Substitutions in a minibinder against a Caenorhabditis C-type lectin domain-containing protein

Target, a C-type lectin domain-containing protein from Caenorhabditis (possibly a single domain of it): MISQLILVSLLISLASSNSCLPPASHIDGSCFTFIDTPMSFWEANSYCEYHSNNAWSYLALVEGKDQSAWLAKISATRFTPHKLYWIGVYRPSVIDNFRTILNRYLTFQYFAHINPSMNYAVGRTSDGKWETRPEEERLPFVCSYKPSEQTTPSS

Starting minibinder: QMISPRHQRFLKRYLDREFPRIVARVGPSDAAALDRAFTALIRRSARRFSREFGISEAELMAAFRQEYYKFIYRNPELR

A model of the two together, with the target as the first chain:
């Protein structure tokens, strides 16, 4: 009886480490939320950090073509009539390499076009490929987190 | 290329001190004046600490804009 309660508690804990908290959608190993209120790039990232159901959300990390296609498909419906959305990719200046919003090297890049004077990445609702836009443009956006990288509360 | 954790902590403490000083000086009710004052501080500070730490001004501007929007989100009466 007591050992069965411990086992059930352990199974619940394991299951929750790989699931998304509502209203996030699970897409290919990550949890995504779609915010149709247009914001500038850094404003959007702060929204992700403070308005998600967890403290680890940020502008979306897009890690492959499958995620990109799913994000574009959902965004095309939810962001109408907008055709672009912020993702968590930028460069500090035109001479810098693009990096994730967490300031890590990109493991996946999907740029159709890079405007030489624009430093902030957007996905296209049509195909999920990327372009660059100026920071101050107000666009809808996608937030993400990885459920497998969530930490337990310390206190 | 990226700002070291030691410099990040120093710069965060610097802004945690300076942003409230701007609110006290300008007052909380004029959002446009506050935005101009925060922007001027951020640009001035990026130039200063670029010289002092050898960090690119662009890197500092990106970090400072991120901290600015965090500050505004924690203080919604200033928007």
């Amino acid at each position: 009886m007591i050992s069965q309660l411990i086992l059930v508690s352990l199974l619940i804990s394991l299951a929750s480490s790989n699931s998304c908290l509502p209203p996030a959608s699970h897409i290919d190993g990550s949890c995504f939320t779609f915010i149709d209120t247009p914001m500038s790039f850094w404003e959007a990232n702060s929204y992700c950090e403070y308005h998600s159901n967890n403290a680890w959300s940020y502008l979306a990390l897009v890690e492959g073509k499958d995620q990109s296609a799913w994000l574009a498909k959902i965004s095309a419906t939810r962001f109408t009539p907008h055709k672009l959305y912020w993702i968590g990719v930028y460069r500090p200046s035109v001479i810098d390499n693009f990096r994730t919003i967490l300031n890590r090297y990109l493991t996946f890049q999907y740029f159709a076009h890079i405007n030489p004077s624009m430093n902030y990445a957007v996905g296209r609702t049509s195909d999920g490929k990327w372009e660059t836009r100026p920071e101050e443009e107000r666009l809808p956006f996608v937030c993400s987190y990885k459920p497998s990288e969530q930490t337990t509360p310390s206190s | 290329q990226m700002i070291s954790p030691r410099h990040q902590r120093f710069l965060k403490r610097y802004l945690d001190r300076e942003f409230p000083r701007i609110v006290a000086r300008v007052g909380p009710s004029d959002a446009a004046a506050l935005d101009r004052a925060f922007t001027a501080l951020i640009r001035r500070s990026a130039r200063r600490f670029s010289r002092e730490f050898g960090i690119s001004e662009a890197e500092l501007m990106a970090a400072f804009r991120q901290e600015y929007y965090k500050f505004i989100y924690r203080n919604p009466e200033l928007r």

Nothing here was measured experimentally; all structures and binding effects are computational predictions.

The first step applied p.Met2Phe/p.Arg65Lys to the binder. Met2, in a loop, lay against target Arg99 and Asn103, while Arg65, in helix 3, touched target Trp42 and formed a salt bridge with Glu135. In the model, the pair left the binder far better at binding, and it became the running best. Lys65 kept both interactions and Phe2 added target Arg104 and Tyr105, although binder Ala58 lost touch with target Ser93. The ring's broader surface probably helped, but neither substitution was tested alone.

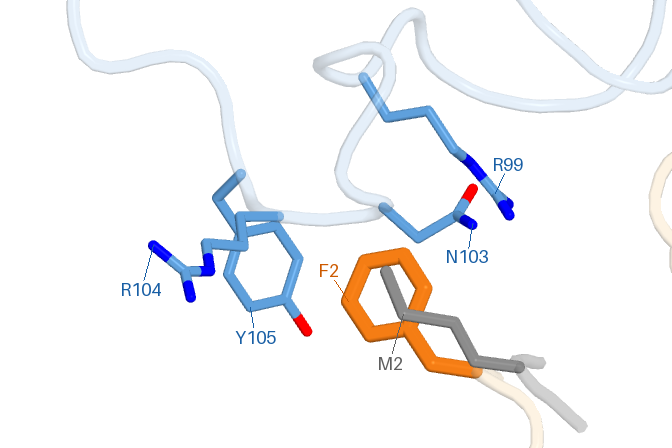
The p.Met2Phe site beside target Arg99, Asn103, Arg104 and Tyr105, with the old side chain gray, the new one orange and target residues blue. The close-ups each come from a single predicted structure, whose polar contacts are dashed; the discussion ignores those that don't recur across predictions.

Next came p.Ala62Gly/p.Lys65Met, both in helix 3. Ala62 grazed target Trp42, Tyr90 and Pro92, and Lys65 touched Trp42 while pairing with Glu135. Predicted affinity worsened sharply, and the pair was dropped. Met65 still met Trp42 but had no charge to offer Glu135, and Gly62 brushed only Trp42. The lost salt bridge could explain this, as could glycine's tendency to loosen a helix.

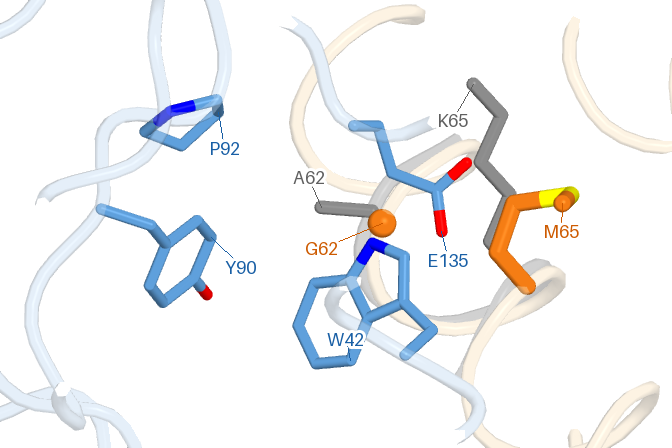
The p.Ala62Gly/p.Lys65Met sites with target Trp42, Tyr90, Pro92 and Glu135.

The third step, p.Ala58Leu/p.Gln66Asn, altered two helix 3 residues that rested on target Pro92 and Trp42, respectively. For this variant, computed affinity declined steeply, and the running best stood. The binder could not be placed reliably, so its new contacts were unknown. Leucine may have crowded Pro92, or the shorter asparagine may have fallen short of Trp42.

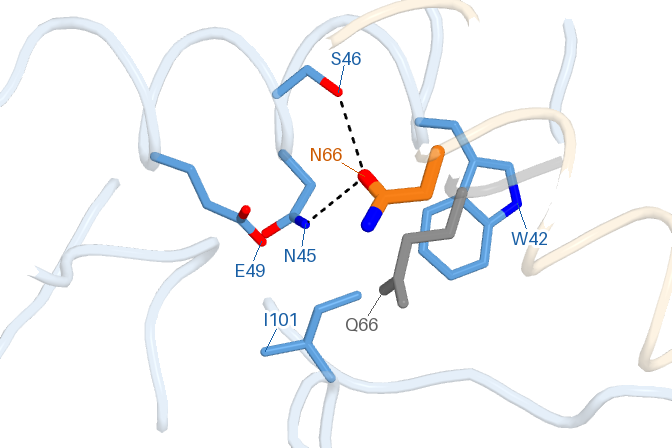
The p.Gln66Asn site with target Trp42, Asn45, Ser46, Glu49 and Ile101.

In p.Phe2Tyr/p.Tyr73Lys, the outgoing Phe2 covered target Arg99, Asn103, Arg104 and Tyr105. Tyr73, in helix 3, lay across target Ser46, Tyr47, Tyr50 and His51, hydrogen bonding to the histidine. The modelled binder appeared much worse at binding and was set aside. No dependable binding geometry emerged. A flexible, charged lysine plausibly suited that aromatic patch poorly, although the added hydroxyl at position 2 may also have mattered.

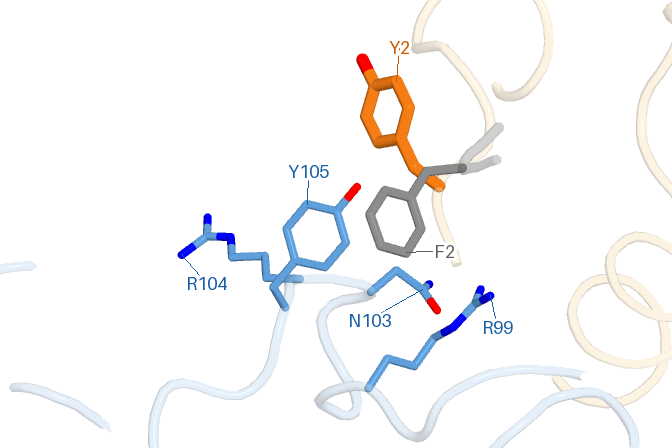
The p.Phe2Tyr variant laid onto the earlier pose, beside target Arg99, Asn103, Arg104 and Tyr105.

The fifth step combined p.Ala62Asp/p.Tyr73Lys/p.Arg74Gly. Ala62 skimmed target Trp42, Tyr90 and Pro92, Tyr73 covered the patch around Tyr47, and Arg74, also in helix 3, leaned on and hydrogen bonded to target Tyr50. Expected affinity worsened greatly, so none was kept. Again the binder's placement was uncertain. Each change was a possible cause: a charge beside nonpolar rings, a lost aromatic ring, and a lost partner for Tyr50.

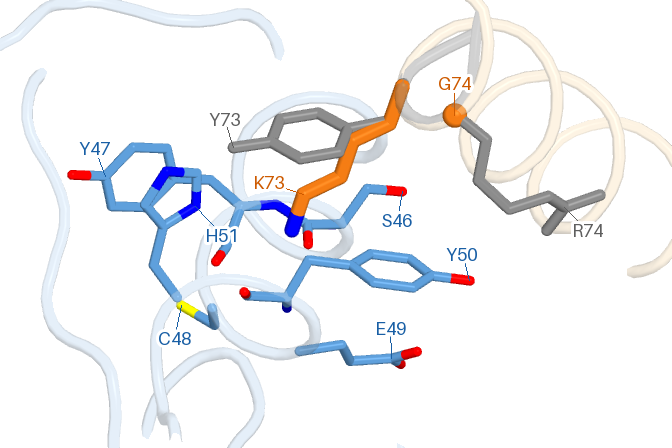
The p.Tyr73Lys/p.Arg74Gly sites laid onto the earlier pose, with target Ser46, Tyr47, Glu49, Tyr50 and His51.

A single substitution followed, p.Lys70Arg, at a helix 3 residue that formed a salt bridge with target Glu49 and touched Tyr50. Predicted affinity improved, making this the running best. Arg70 retained the bridge but gave up Tyr50, so the gain was not a matter of more contacts. Its guanidinium group, which can meet a carboxylate with two hydrogen bonds, may have paired better with Glu49.

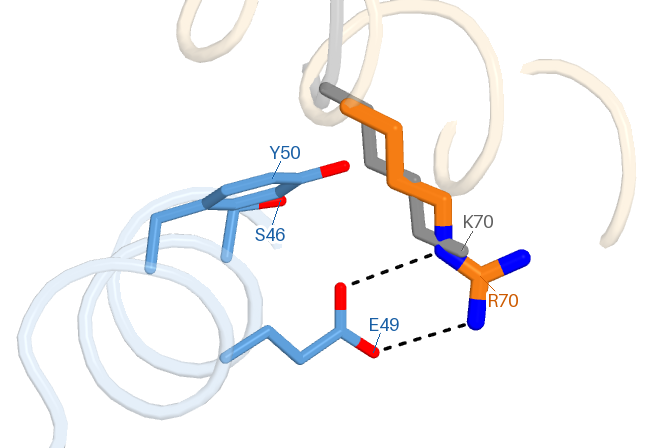
The p.Lys70Arg site with target Ser46, Glu49 and Tyr50.

The seventh step was p.Gln8Asn/p.Gln66Arg. Gln8, in helix 1, made no lasting contact with the target, whereas Gln66 rested on target Trp42. In the model, the binder came out better at binding, and both substitutions were carried forward. Arg66 stayed on Trp42 and also reached target Ile101, hydrogen bonding to its backbone. Since Asn8 remained off the interface, arginine's longer reach was the likelier explanation, though it was not isolated.

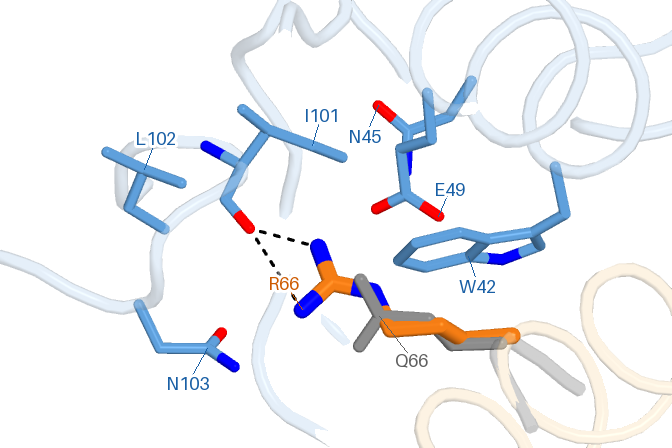
The p.Gln66Arg site with target Trp42, Asn45, Glu49, Ile101 and Asn103.

Then p.Phe2Leu/p.Tyr73Ile exchanged two rings for aliphatic side chains. Phe2 was touching target Arg99, Asn103 and Tyr105, and Tyr73 was touching Ser46, Tyr47, Tyr50 and His51. Computed affinity worsened by a wide margin, and the rings stayed. Leu2 held only Asn103 and Ile73 lost Tyr47; a new salt bridge from binder Arg79 to target Glu43 did not compensate. Hydrophobicity alone was apparently insufficient at one or both sites.

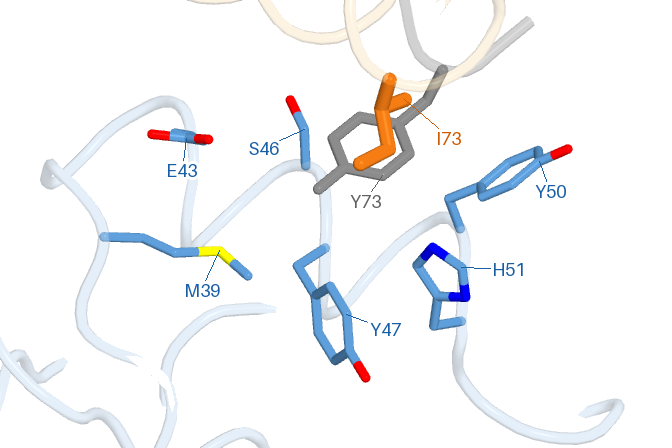
The p.Tyr73Ile site with target Glu43, Ser46, Tyr47, Tyr50 and His51.

The ninth step, p.Arg66Gln/p.Arg70Phe, replaced two arginines. Arg66 engaged target Trp42 and Ile101, while Arg70 had a backbone hydrogen bond with target Ser46 and the salt bridge to Glu49. The variant's predicted affinity declined heavily, and it was discarded. The model found no trustworthy arrangement for the complex. Because earlier designs had tolerated Gln66, suspicion fell more on Phe70, which could not pair with Glu49.

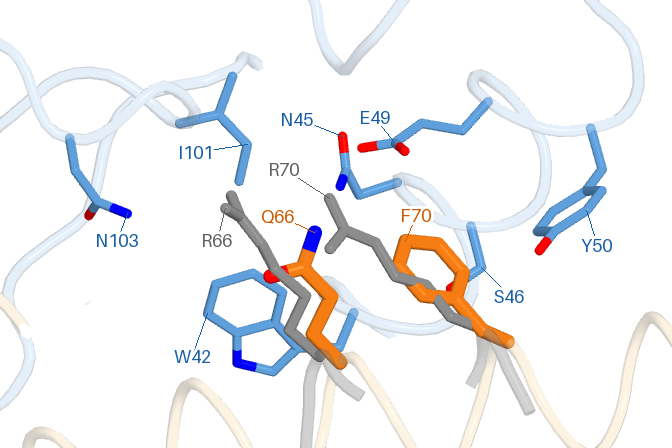
The p.Arg66Gln/p.Arg70Phe sites with target Trp42, Ser46, Glu49, Tyr50 and Ile101.

Three substitutions came together in p.Ser29Gly/p.Tyr68Lys/p.Tyr73Phe. Neither Ser29, in a loop, nor Tyr68, in helix 3, consistently met the target, while Tyr73 covered target Ser46, Tyr47, Tyr50 and His51. The modelled binder appeared better at binding and became the running best. Phe73 kept those neighbors and added target Glu43, and Gly29 and Lys68 stayed clear of the interface. The ring may have settled better without its hydroxyl, but effects of the other two on the binder's fold could not be excluded.

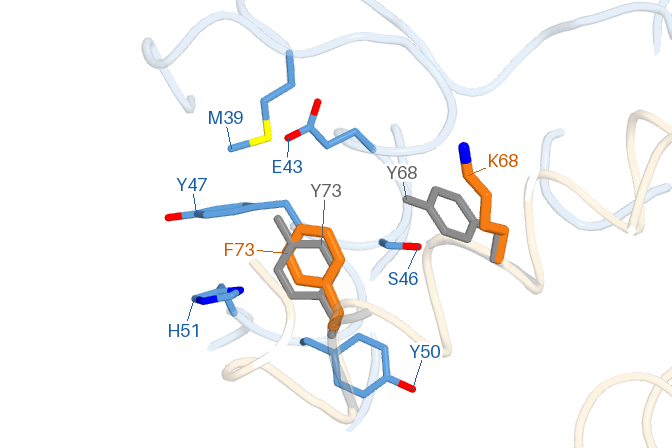
The p.Tyr68Lys/p.Tyr73Phe sites with target Glu43, Ser46, Tyr47, Tyr50 and His51.

The eleventh step, p.Arg21Lys/p.Thr39Asn, changed residues in helices 1 and 2 that had no regular target contact. Expected affinity was roughly maintained, and the running best was unchanged. The replacements did not engage the target either, which probably explained the small effect.

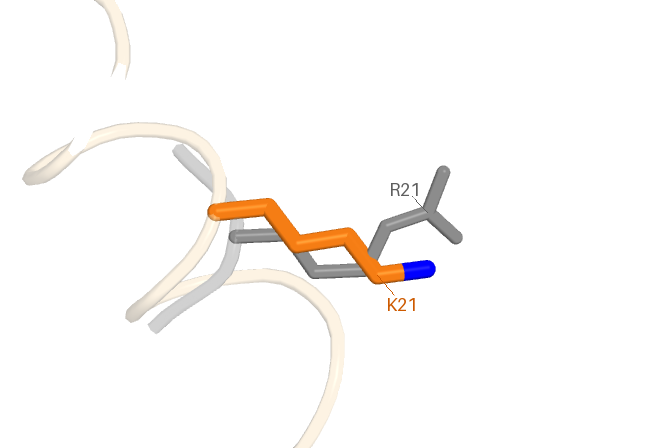
The p.Arg21Lys site, with no target residue close enough to be drawn.

The substitution p.Ala62Lys was tried alone, at the alanine that lightly touched target Trp42, Tyr90 and Pro92. Computed affinity declined sharply, so alanine remained. The complex could not be modelled with confidence. A long, charged side chain probably did not fit among those three rings, in keeping with the earlier Asp62 variant.

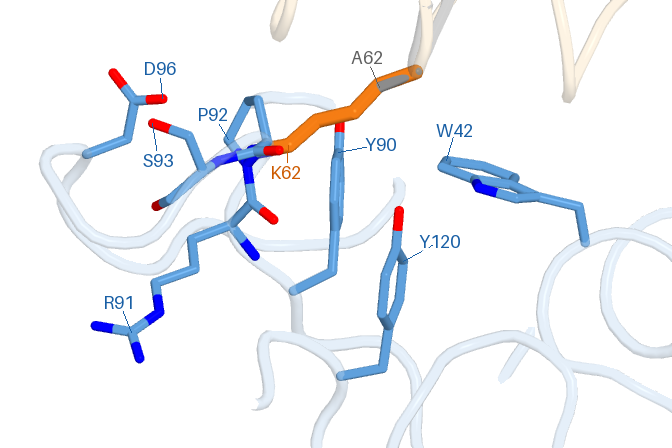
The p.Ala62Lys variant laid onto the earlier pose, near target Trp42, Tyr90 and Pro92.

The thirteenth step was p.Phe2Tyr/p.Tyr69Thr/p.Phe73Tyr. Phe2 lay on target Arg99, Asn103 and Tyr105, Tyr69 in helix 3 on Trp42 and Glu43, and Phe73 on Glu43 and the patch around Tyr47. In the model, the trio left the binder worse at binding and was not adopted. Tyr2 lost Tyr105 and Tyr73 lost Glu43. Thr69 kept its neighbors and added hydrogen bonds to target Ser46 and the Trp42 backbone, while binder Ala62 settled on target Pro92 and binder Arg66 paired with target Glu49. The new polar bonds seemingly did not repay the lost aromatic contact.

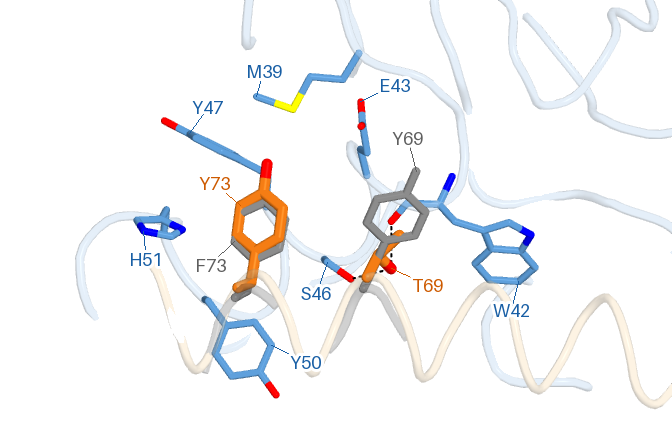
The p.Tyr69Thr/p.Phe73Tyr sites with target Trp42, Glu43, Ser46, Tyr47, Tyr50 and His51.

In p.Glu59Tyr/p.Tyr69Thr, the outgoing Glu59 of helix 3 formed a salt bridge with target Arg99, despite lying near the like-charged Asp96, and Tyr69 touched target Trp42 and Glu43. Predicted affinity worsened greatly, and the pair was rejected. The binder shifted, leaving neither new residue in stable contact. Binder Phe2, Ala58 and Lys65 also lost target Arg99, Pro92 and Trp42, respectively. Thr69 had remained at the interface in the preceding step, suggesting that the Glu59 bridge helped hold the binder in position.

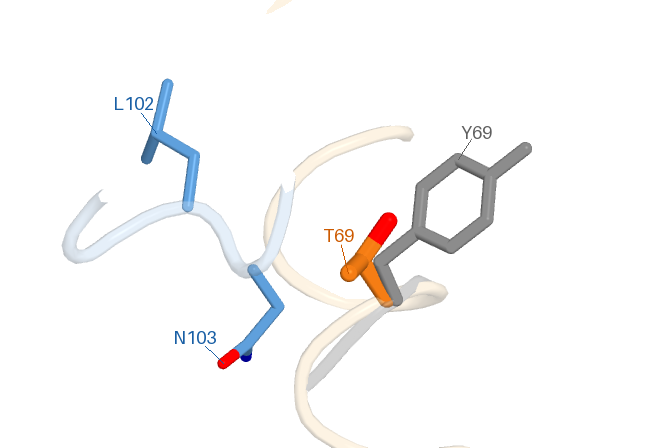
The p.Tyr69Thr site, with the old binder laid onto the new pose, near target Leu102 and Asn103.

The fifteenth step introduced p.Ala62Val/p.Lys65Ser. Ala62 only grazed target Trp42, Tyr90 and Pro92, while Lys65 touched Trp42 and formed its salt bridge with Glu135. For this variant, modelled affinity declined, and the running best stood. Val62 made fuller contact with all three rings, but Ser65 retained only Trp42. As with Met65, losing the bridge was a likely cost, though valine's poor fit to helices could also have contributed.

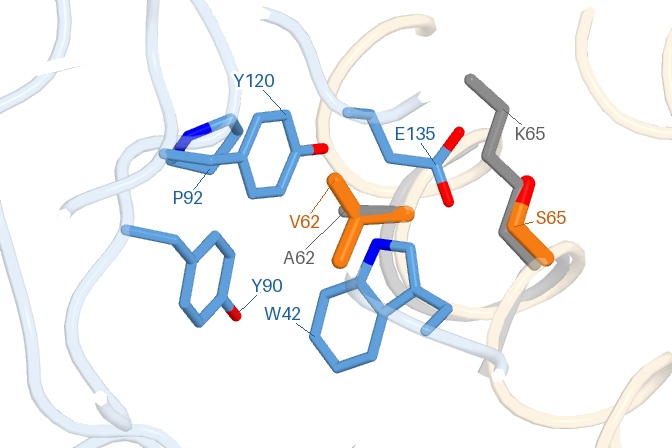
The p.Ala62Val/p.Lys65Ser sites with target Trp42, Tyr90, Pro92 and Glu135.

With p.Glu59Asn/p.Arg74Phe, the residues replaced were the glutamate paired with target Arg99 and the arginine resting on target Tyr50. The binder was predicted to be far worse at binding, and neither change was kept. Its position on the target was unresolved. Removing the charge at position 59 was again a plausible cause, but Phe74 may have shared the responsibility.

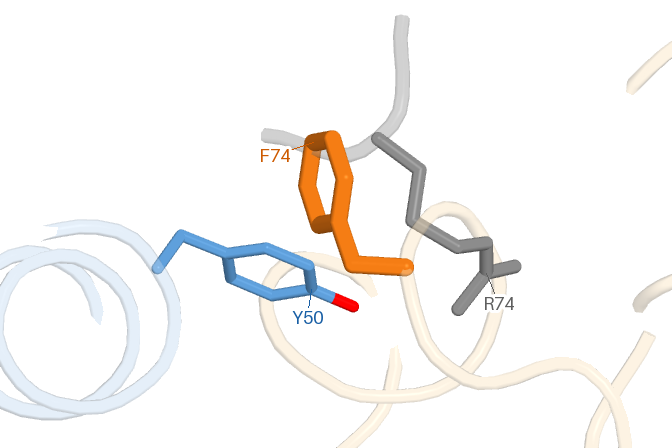
The p.Arg74Phe variant laid onto the earlier pose, beside target Tyr50.

The best design overall came from the tenth step and carried p.Met2Phe/p.Gln8Asn/p.Ser29Gly/p.Arg65Lys/p.Gln66Arg/p.Tyr68Lys/p.Lys70Arg/p.Tyr73Phe. Its interface was modelled with confidence, and its predicted binding was far better than that of the starting design.

Final sequence: QFISPRHNRFLKRYLDREFPRIVARVGPGDAAALDRAFTALIRRSARRFSREFGISEAELMAAFKREKYRFIFRNPELR

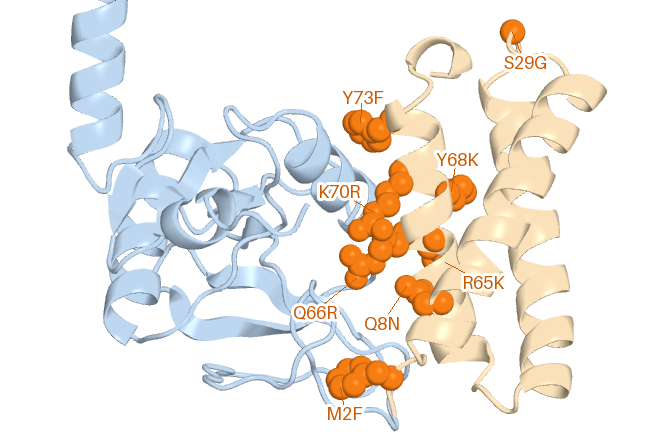
The whole final complex, with the target pale blue, the binder pale orange and side chains that differ from the start as orange spheres.

The predictions favored an interface carried by binder helix 3 and the loop residue at position 2. Aromatic rings were preferred at three sites: Phe2 against target Arg99, Asn103 and Tyr105, Tyr69 against target Trp42 and Glu43, and Phe73 against target Tyr47, Tyr50 and their neighbors. Complementary charges accompanied them, with binder Glu59, Lys65 and Arg70 facing target Arg99, Glu135 and Glu49, respectively. Binder Arg66 reached from target Trp42 to the Ile101 backbone, binder Arg74 rested on target Tyr50, and small alanines suited binder positions 58 and 62 near target Pro92.

The predictions argued against neutralizing the salt bridges, replacing the rings with smaller or charged side chains, or placing a charge at position 62. Most of these preferences were inferred from combined substitutions; only the preferences for arginine over lysine at position 70 and alanine over lysine at position 62 were tested in isolation.